This site on an AfsR/SARP family transcriptional regulator from Coprococcus comes is mostly helical and rich in arginine and lysine, with only a few nonpolar side chains among them. Such long, charged groups are flexible and well hydrated, so a binder must make up for the water and freedom of movement it takes from them. The binder here is a nanobody (VHH).

Target sequence: MSDHLPVLKVRLFGGFSASYGEIPVSFGRNTTTKAMKLLQILLYHGDTGISRDKLLDELYGREELADAANNLRVTAHRLKKIIVDAGLPSHDYINIKKGIYRWDAPMPTEVDAHQFKVLSKDVQTCTDKVKSWHFLRRSV

Starting nanobody: QVQLVESGGGLVQPGGRLRLSCAASGFTFSKIDAQWYRQSPGTERELVAAIEADDGSTDYGDSVKGRFTISRDNAKTTVYLEMNSLKPEDTATYYCSALYNGDQYWGRGTQVTVSS

In silico complex, binder last:
Amino acid sequence: MSDHLPVLKVRLFGGFSASYGEIPVSFGRNTTTKAMKLLQILLYHGDTGISRDKLLDELYGREELADAANNLRVTAHRLKKIIVDAGLPSHDYINIKKGIYRWDAPMPTEVDAHQFKVLSKDVQTCTDKVKSWHFLRRSV
Amino acid sequence: QVQLVESGGGLVQPGGRLRLSCAASGFTFSKIDAQWYRQSPGTERELVAAIEADDGSTDYGDSVKGRFTISRDNAKTTVYLEMNSLKPEDTATYYCSALYNGDQYWGRGTQVTVSS
């Protein structure tokens, strides 16, 4: 007999929402904007994860790097608890190893943006080929 | 019940060295991210150094980079701050901090005074 957890379905386009086994997940009013942005970035990158440096750039931009790194560390720890308090199974959902921040969930996680990420990658590849072709024609 | 206890502070001359210790009890030590903060009267508390639980990665405030080293000893459940080339500007109360299970915990602090 195999044990299966319900799917966590995540929508990133048109506003953030999530459901677990078709039951809406609420993260509560006390969750900061940075914590919710961090969650969405981690879900977007999925199993591949994101380097700390890129994550800091996406969340904090031009802020002081040492302060931003510490704020990220604090925010990530609080987010681990926020996710479980929102009603998901007890688990350490944010894996941080060798400077890589990764979504690490015990249930299948389906994110709408993953289809866009795949399509965007395909479009970028086609764009690069078109740019290369255009460049060659221009140079001759 | 979790606890952080700092020790090793004191009076030292400029250019001197100190090692601060932070004994951690009641934690699953391998799961804490640890930090040292400091605060001088009339200023905000500032990050000095941090060390990650999983891989031991470190970060340092710009004013101490190259002079201070954070480390941890899992067998002794203790976090250290090696302070070299101390300056009067390093005079502060130094606080150990731990991130654990979604909360941040603090020690009571230890005083470091760098004075000629």

Every structure and outcome here comes from a model's assessment of a predicted complex, not from measurement. Numbering runs sequentially along each chain and follows no antibody scheme.

At the start, the target's Arg73 forms salt bridges with the nanobody's Glu52 and Asp59 in CDR2 and lies against its Asp33 in CDR1 and Leu99 in CDR3. Asp33 also hydrogen-bonds to target His77, Asp59 also pairs with target Arg52, and framework residues Tyr37 and Leu47 meet target Asn70.

## Ser57Tyr

The nanobody's Ser57, in CDR2, has no consistent contact with the target. With tyrosine there, the design is predicted to bind better, and it becomes the best design so far. Tyr57 rests against target Arg52, probably because a flat ring offers arginine a broad surface that serine cannot. Nanobody Glu52 now also packs against target Arg73, while nanobody Asp59 loses its salt bridge to Arg52.

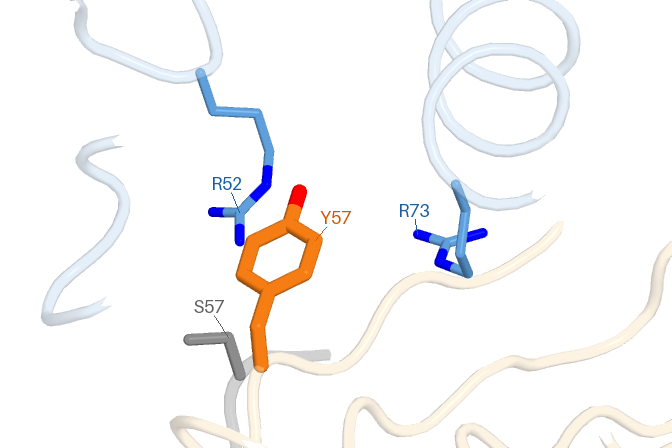
Ser57Tyr with target Arg52 and Arg73, showing the old side chain in gray, the new one in orange and target residues in blue. Throughout, dashed lines are the polar contacts of just the one model drawn; some don't hold up in repeat predictions, and the text doesn't count them.

## Glu52Ala

Alanine replaces the nanobody's Glu52, which at this point forms salt bridges with the target's Arg52 and Arg73. By the model, this design is far less likely to bind, and it is dropped. No reliable placement on the target emerges, which suggests that the glutamate helps anchor the complex through the two arginines.

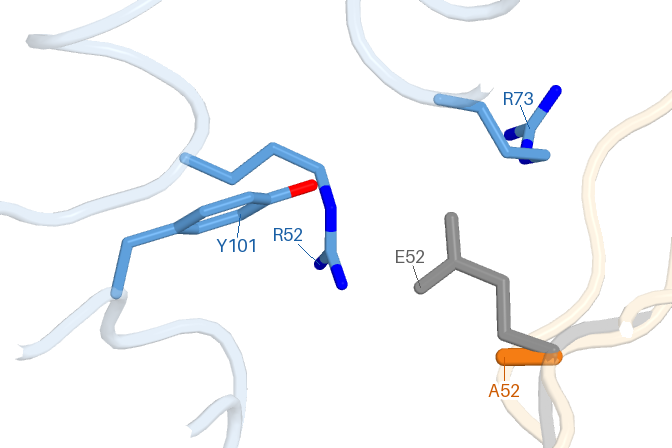
Glu52Ala laid onto the earlier design's pose, with target Arg52, Arg73 and Tyr101.

## Gly102Gln

Gly102 in CDR3 only grazes target His77, Arg78 and Lys81. Changing it to glutamine is expected to hurt, so glycine stays. Gln102 lies against target Lys80 and Lys81, but nanobody Ala50 loses contact with target Arg73. The added side chain may gain its contacts at some cost to the fit elsewhere.

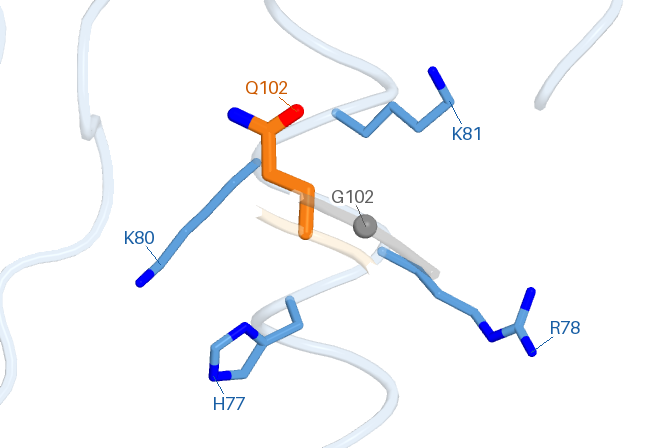
Gly102Gln with target His77, Arg78, Lys80 and Lys81.

## Asn101Gln

Next along the loop, the nanobody's Asn101 brushes target His77 and Lys81, and glutamine lengthens it by one carbon. Predicted binding is about the same, and the mutation is not kept. Gln101 stays just as marginal to those residues, so the extra reach seems to find nothing useful.

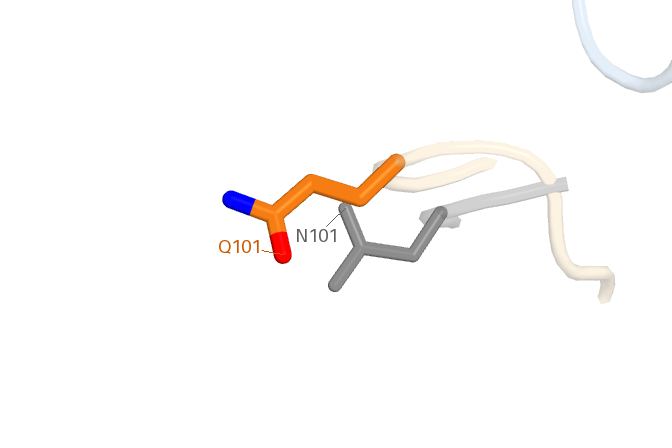
Asn101Gln, with no target residue close enough to be drawn.

## Gly102Asn

This design puts asparagine in place of the nanobody's Gly102, at the fringe of target His77, Arg78 and Lys81. It is expected to be a much weaker binder and is set aside. The model finds no convincing pose. Since the shorter amide fares worse than glutamine, side-chain length alone is unlikely to be the trouble.

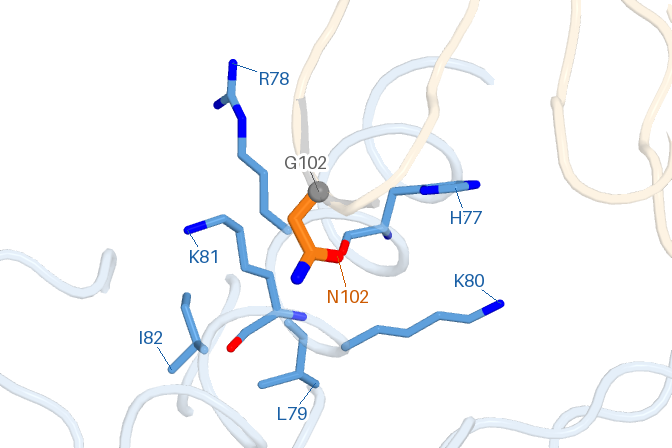
Gly102Asn laid onto the earlier design's pose, with the target's stretch from His77 to Ile82.

## Asp59Gly

The nanobody's Asp59, still paired with target Arg73, becomes glycine. The design is predicted to bind worse and is not carried forward. Gly59 hardly reaches Arg73, and a new hydrogen bond from nanobody Gln35 to target Asn70 does not appear to compensate. Glycine probably costs a salt bridge without supplying any packing surface in exchange.

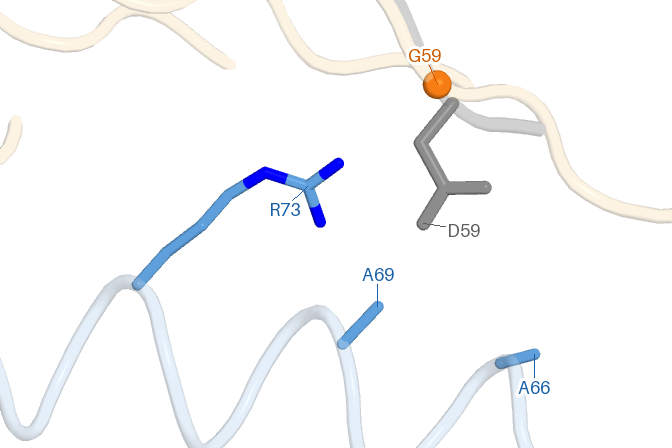
Asp59Gly with target Ala66, Ala69 and Arg73.

## Gly102Glu

Glutamate brings a negative charge to nanobody position 102, where glycine skims target His77, Arg78 and Lys81. The mutation is expected to hurt a great deal and is discarded. Like glutamine, Glu102 lies against target Lys80 and Lys81 while nanobody Ala50 parts from target Arg73. It makes no salt bridge, so nearby positive charge seems insufficient to pay for a side chain here.

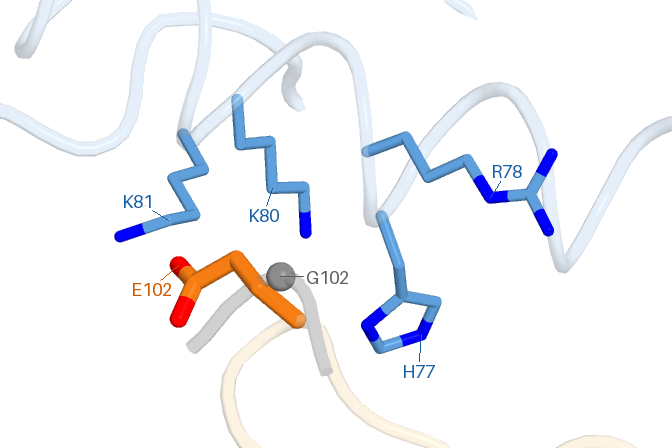
Gly102Glu with target His77, Arg78, Lys80 and Lys81.

## Asn101Gly

Glycine removes the side chain of the nanobody's Asn101, which has only glancing contact with target His77 and Lys81. By the model, binding is about as likely as before, and Asn101 is retained. Gly101 keeps a faint contact with Lys81. With both lengthening and removal tolerated, this side chain probably contributes little.

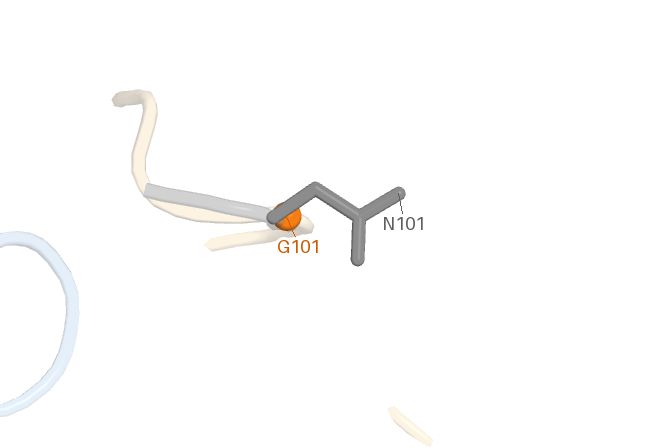
Asn101Gly, with no target residue near enough to appear.

## Leu99Asp

Leu99 in CDR3 sits against target Arg73, Val74 and His77. With aspartate in its place, the design is predicted to bind far worse, so leucine remains. The model cannot place this variant with confidence. Although an acid could in principle pair with Arg73, this patch appears to need nonpolar contact with the valine, the histidine ring and the arginine's carbon chain.

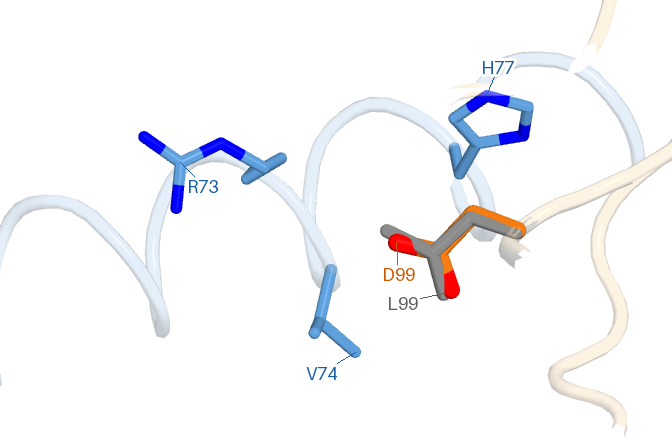
Leu99Asp laid onto the earlier design's pose, with target Arg73, Val74 and His77.

## Gly102Ala

Alanine adds just a methyl group to the nanobody's Gly102, in light contact with target His77, Arg78 and Lys81. The result is expected to be a far weaker binder and is not kept. No dependable pose is found. Every replacement tried here does worse, suggesting that the loop needs a backbone shape or close approach that glycine allows, though the contacts do not settle which.

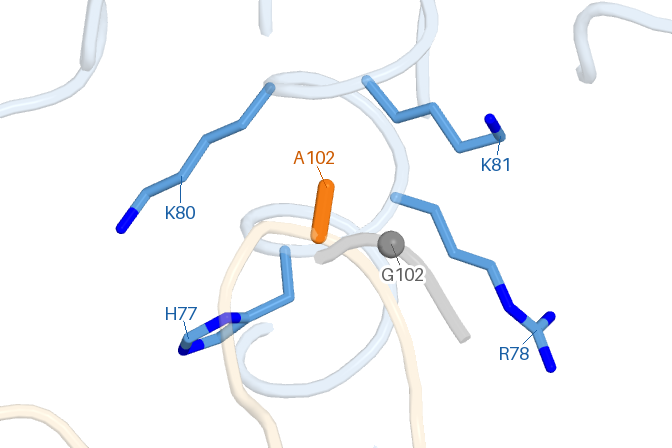
Gly102Ala with target His77, Arg78, Lys80 and Lys81.

## Asp59Pro

Proline replaces the nanobody's Asp59, removing its salt bridge to target Arg73. This design is predicted to bind far better and becomes the best design so far, carrying both Tyr57 and Pro59. The proline ring nestles against target Ala66 and Ala69. Elsewhere in the nanobody, Asp33 and Asp54 gain salt bridges to Arg73 and Leu47 gains contact with Ala66, while Ala50 loses contact with Arg73.

Unlike glycine, proline offers a compact nonpolar surface and restrains the backbone. Either property may help seat the nanobody so that other acids take over the pairing with Arg73.

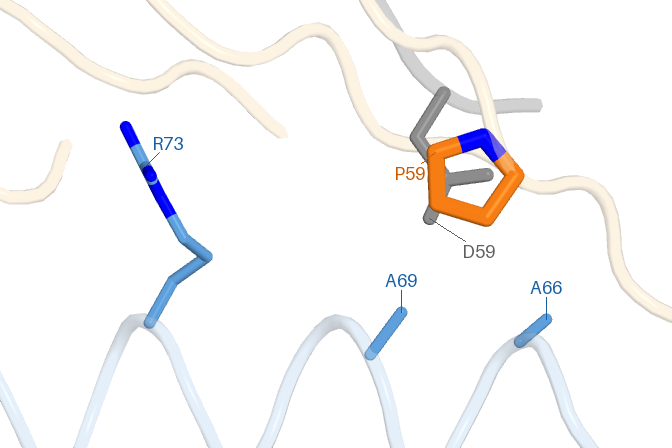
Asp59Pro with target Ala66, Ala69 and Arg73.

## Glu52Asp

Aspartate keeps the charge of the nanobody's Glu52, which bridges target Arg52 and Arg73, but is one carbon shorter. The change is expected to hurt badly, and glutamate stays. Asp52 pairs only with Arg52. Nanobody Asp33 gains packing against Arg73, but nanobody Asp54 loses its salt bridge to that arginine and its hydrogen bonds to the backbone of target Lys98 and Gly99. Together with the alanine result, this implies that the position needs reach as well as charge.

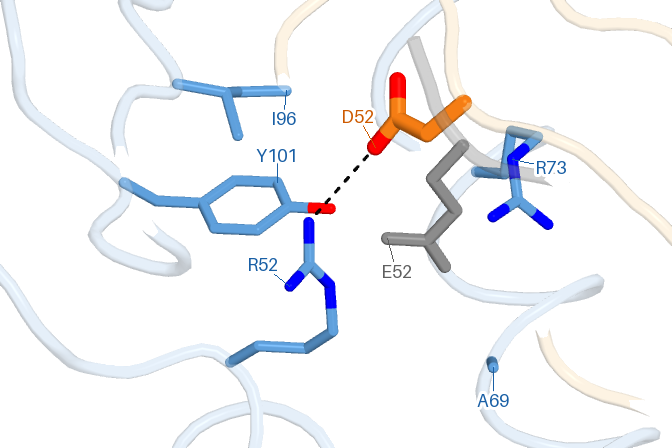
Glu52Asp with target Arg52, Ala69, Arg73, Ile96 and Tyr101.

## Leu99Lys

Lysine takes the place of the nanobody's Leu99, which rests on target Arg73, Val74 and His77. By the model, the design is much less likely to bind, and it is dropped. Its position on the target is uncertain. Repulsion from Arg73 may contribute, but since both charges fare poorly here, loss of nonpolar packing is the simpler explanation.

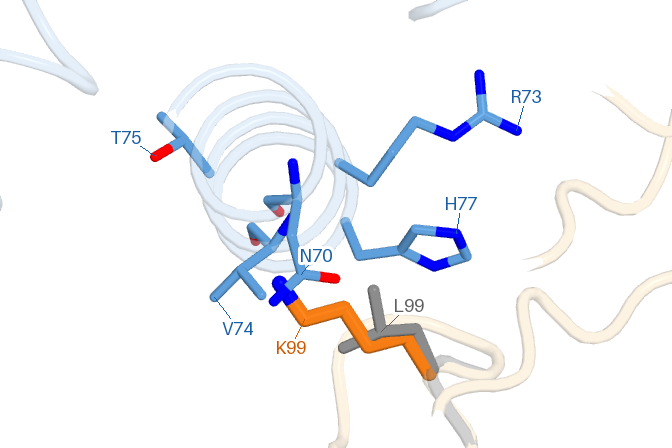
Leu99Lys laid onto the earlier design's pose, with target Asn70, Arg73, Val74, Thr75 and His77.

## Tyr57Ser

The nanobody's Tyr57, lying against target Arg52, reverts to serine, this time with Pro59 present. Predicted binding is far worse, so tyrosine is retained. Ser57 scarcely meets Arg52, although nanobody Asp33 picks up packing against target Arg73. The proline apparently does not make the ring dispensable.

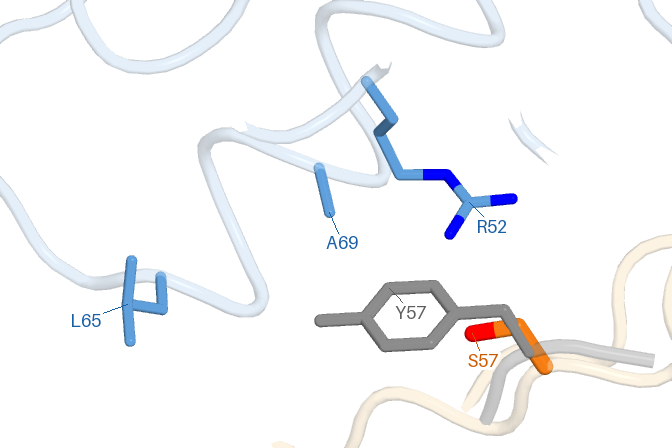
Tyr57Ser with target Arg52, Leu65 and Ala69.

## Tyr57Gln

Glutamine substitutes a flexible polar chain for the nanobody's Tyr57 ring beside target Arg52. This design is expected to be a much weaker binder and is not adopted. Gln57 still lies against Arg52, but nanobody Asp54 loses its hydrogen bonds to the backbone of target Lys98 and Gly99. Relief of a like-charge approach between nanobody Asp62 and target Glu64 does not rescue it. Merely touching Arg52 seems inadequate, and the rigid ring may also help position CDR2.

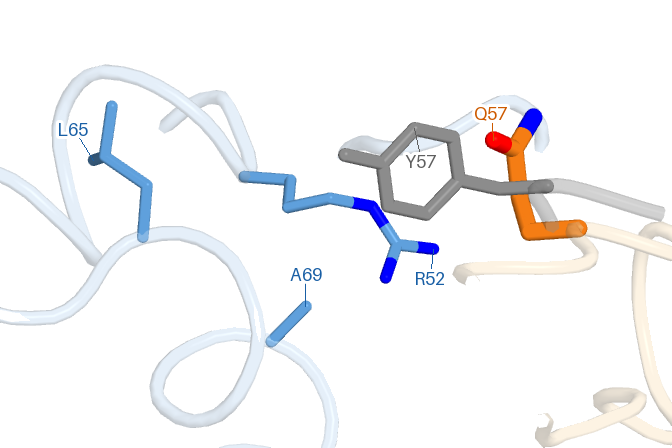
Tyr57Gln with target Arg52, Leu65 and Ala69.

## The final design and what the target wants

The best design overall carries Ser57Tyr and Asp59Pro. It is predicted to bind far better than the starting nanobody, with moderate confidence in the modelled interface.

Final nanobody: QVQLVESGGGLVQPGGRLRLSCAASGFTFSKIDAQWYRQSPGTERELVAAIEADDGYTPYGDSVKGRFTISRDNAKTTVYLEMNSLKPEDTATYYCSALYNGDQYWGRGTQVTVSS

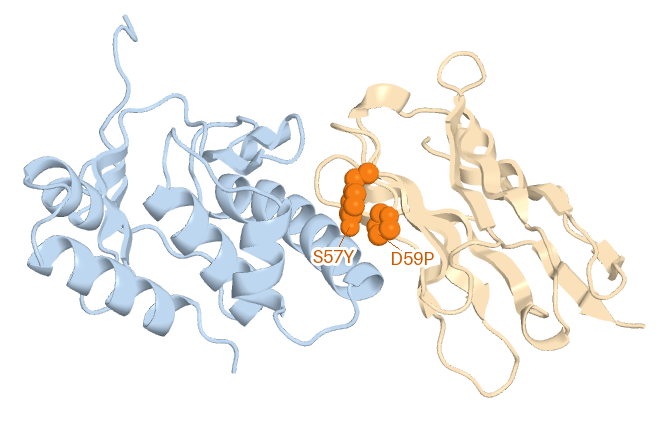
The whole final complex, with the target in pale blue, the nanobody in pale orange and the side chains from Ser57Tyr and Asp59Pro as orange spheres.

The predictions favor a binder that surrounds the target's Arg52 and Arg73 with well-placed acids and packing surfaces. Nanobody position 52 does best with glutamate, long enough to reach both arginines, and position 57 with a tyrosine ring against Arg52. Nonpolar contact comes from Pro59 on target Ala66 and Ala69, and from Leu99 on target Arg73, Val74 and His77.

Other nanobody residues support the modelled interface but are untested by mutation. Asp33 and Asp54 pair with target Arg73, Asp55 with target Arg52, and Asp103 with target Lys81. Asp54 also holds the target's backbone at Lys98 and Gly99, while Tyr37 and Leu47 meet target Asn70.

On the nanobody, the predictions argue against shortening Glu52, swapping the ring at 57 for a polar chain, putting a charge at 99, using glycine at 59 or replacing Gly102, whereas position 101 is indifferent to the changes tried. Despite the site's positive charge, they favor acids only in particular places: proline outperforms aspartate at 59, and an acid at 99 or 102 is expected to weaken binding greatly.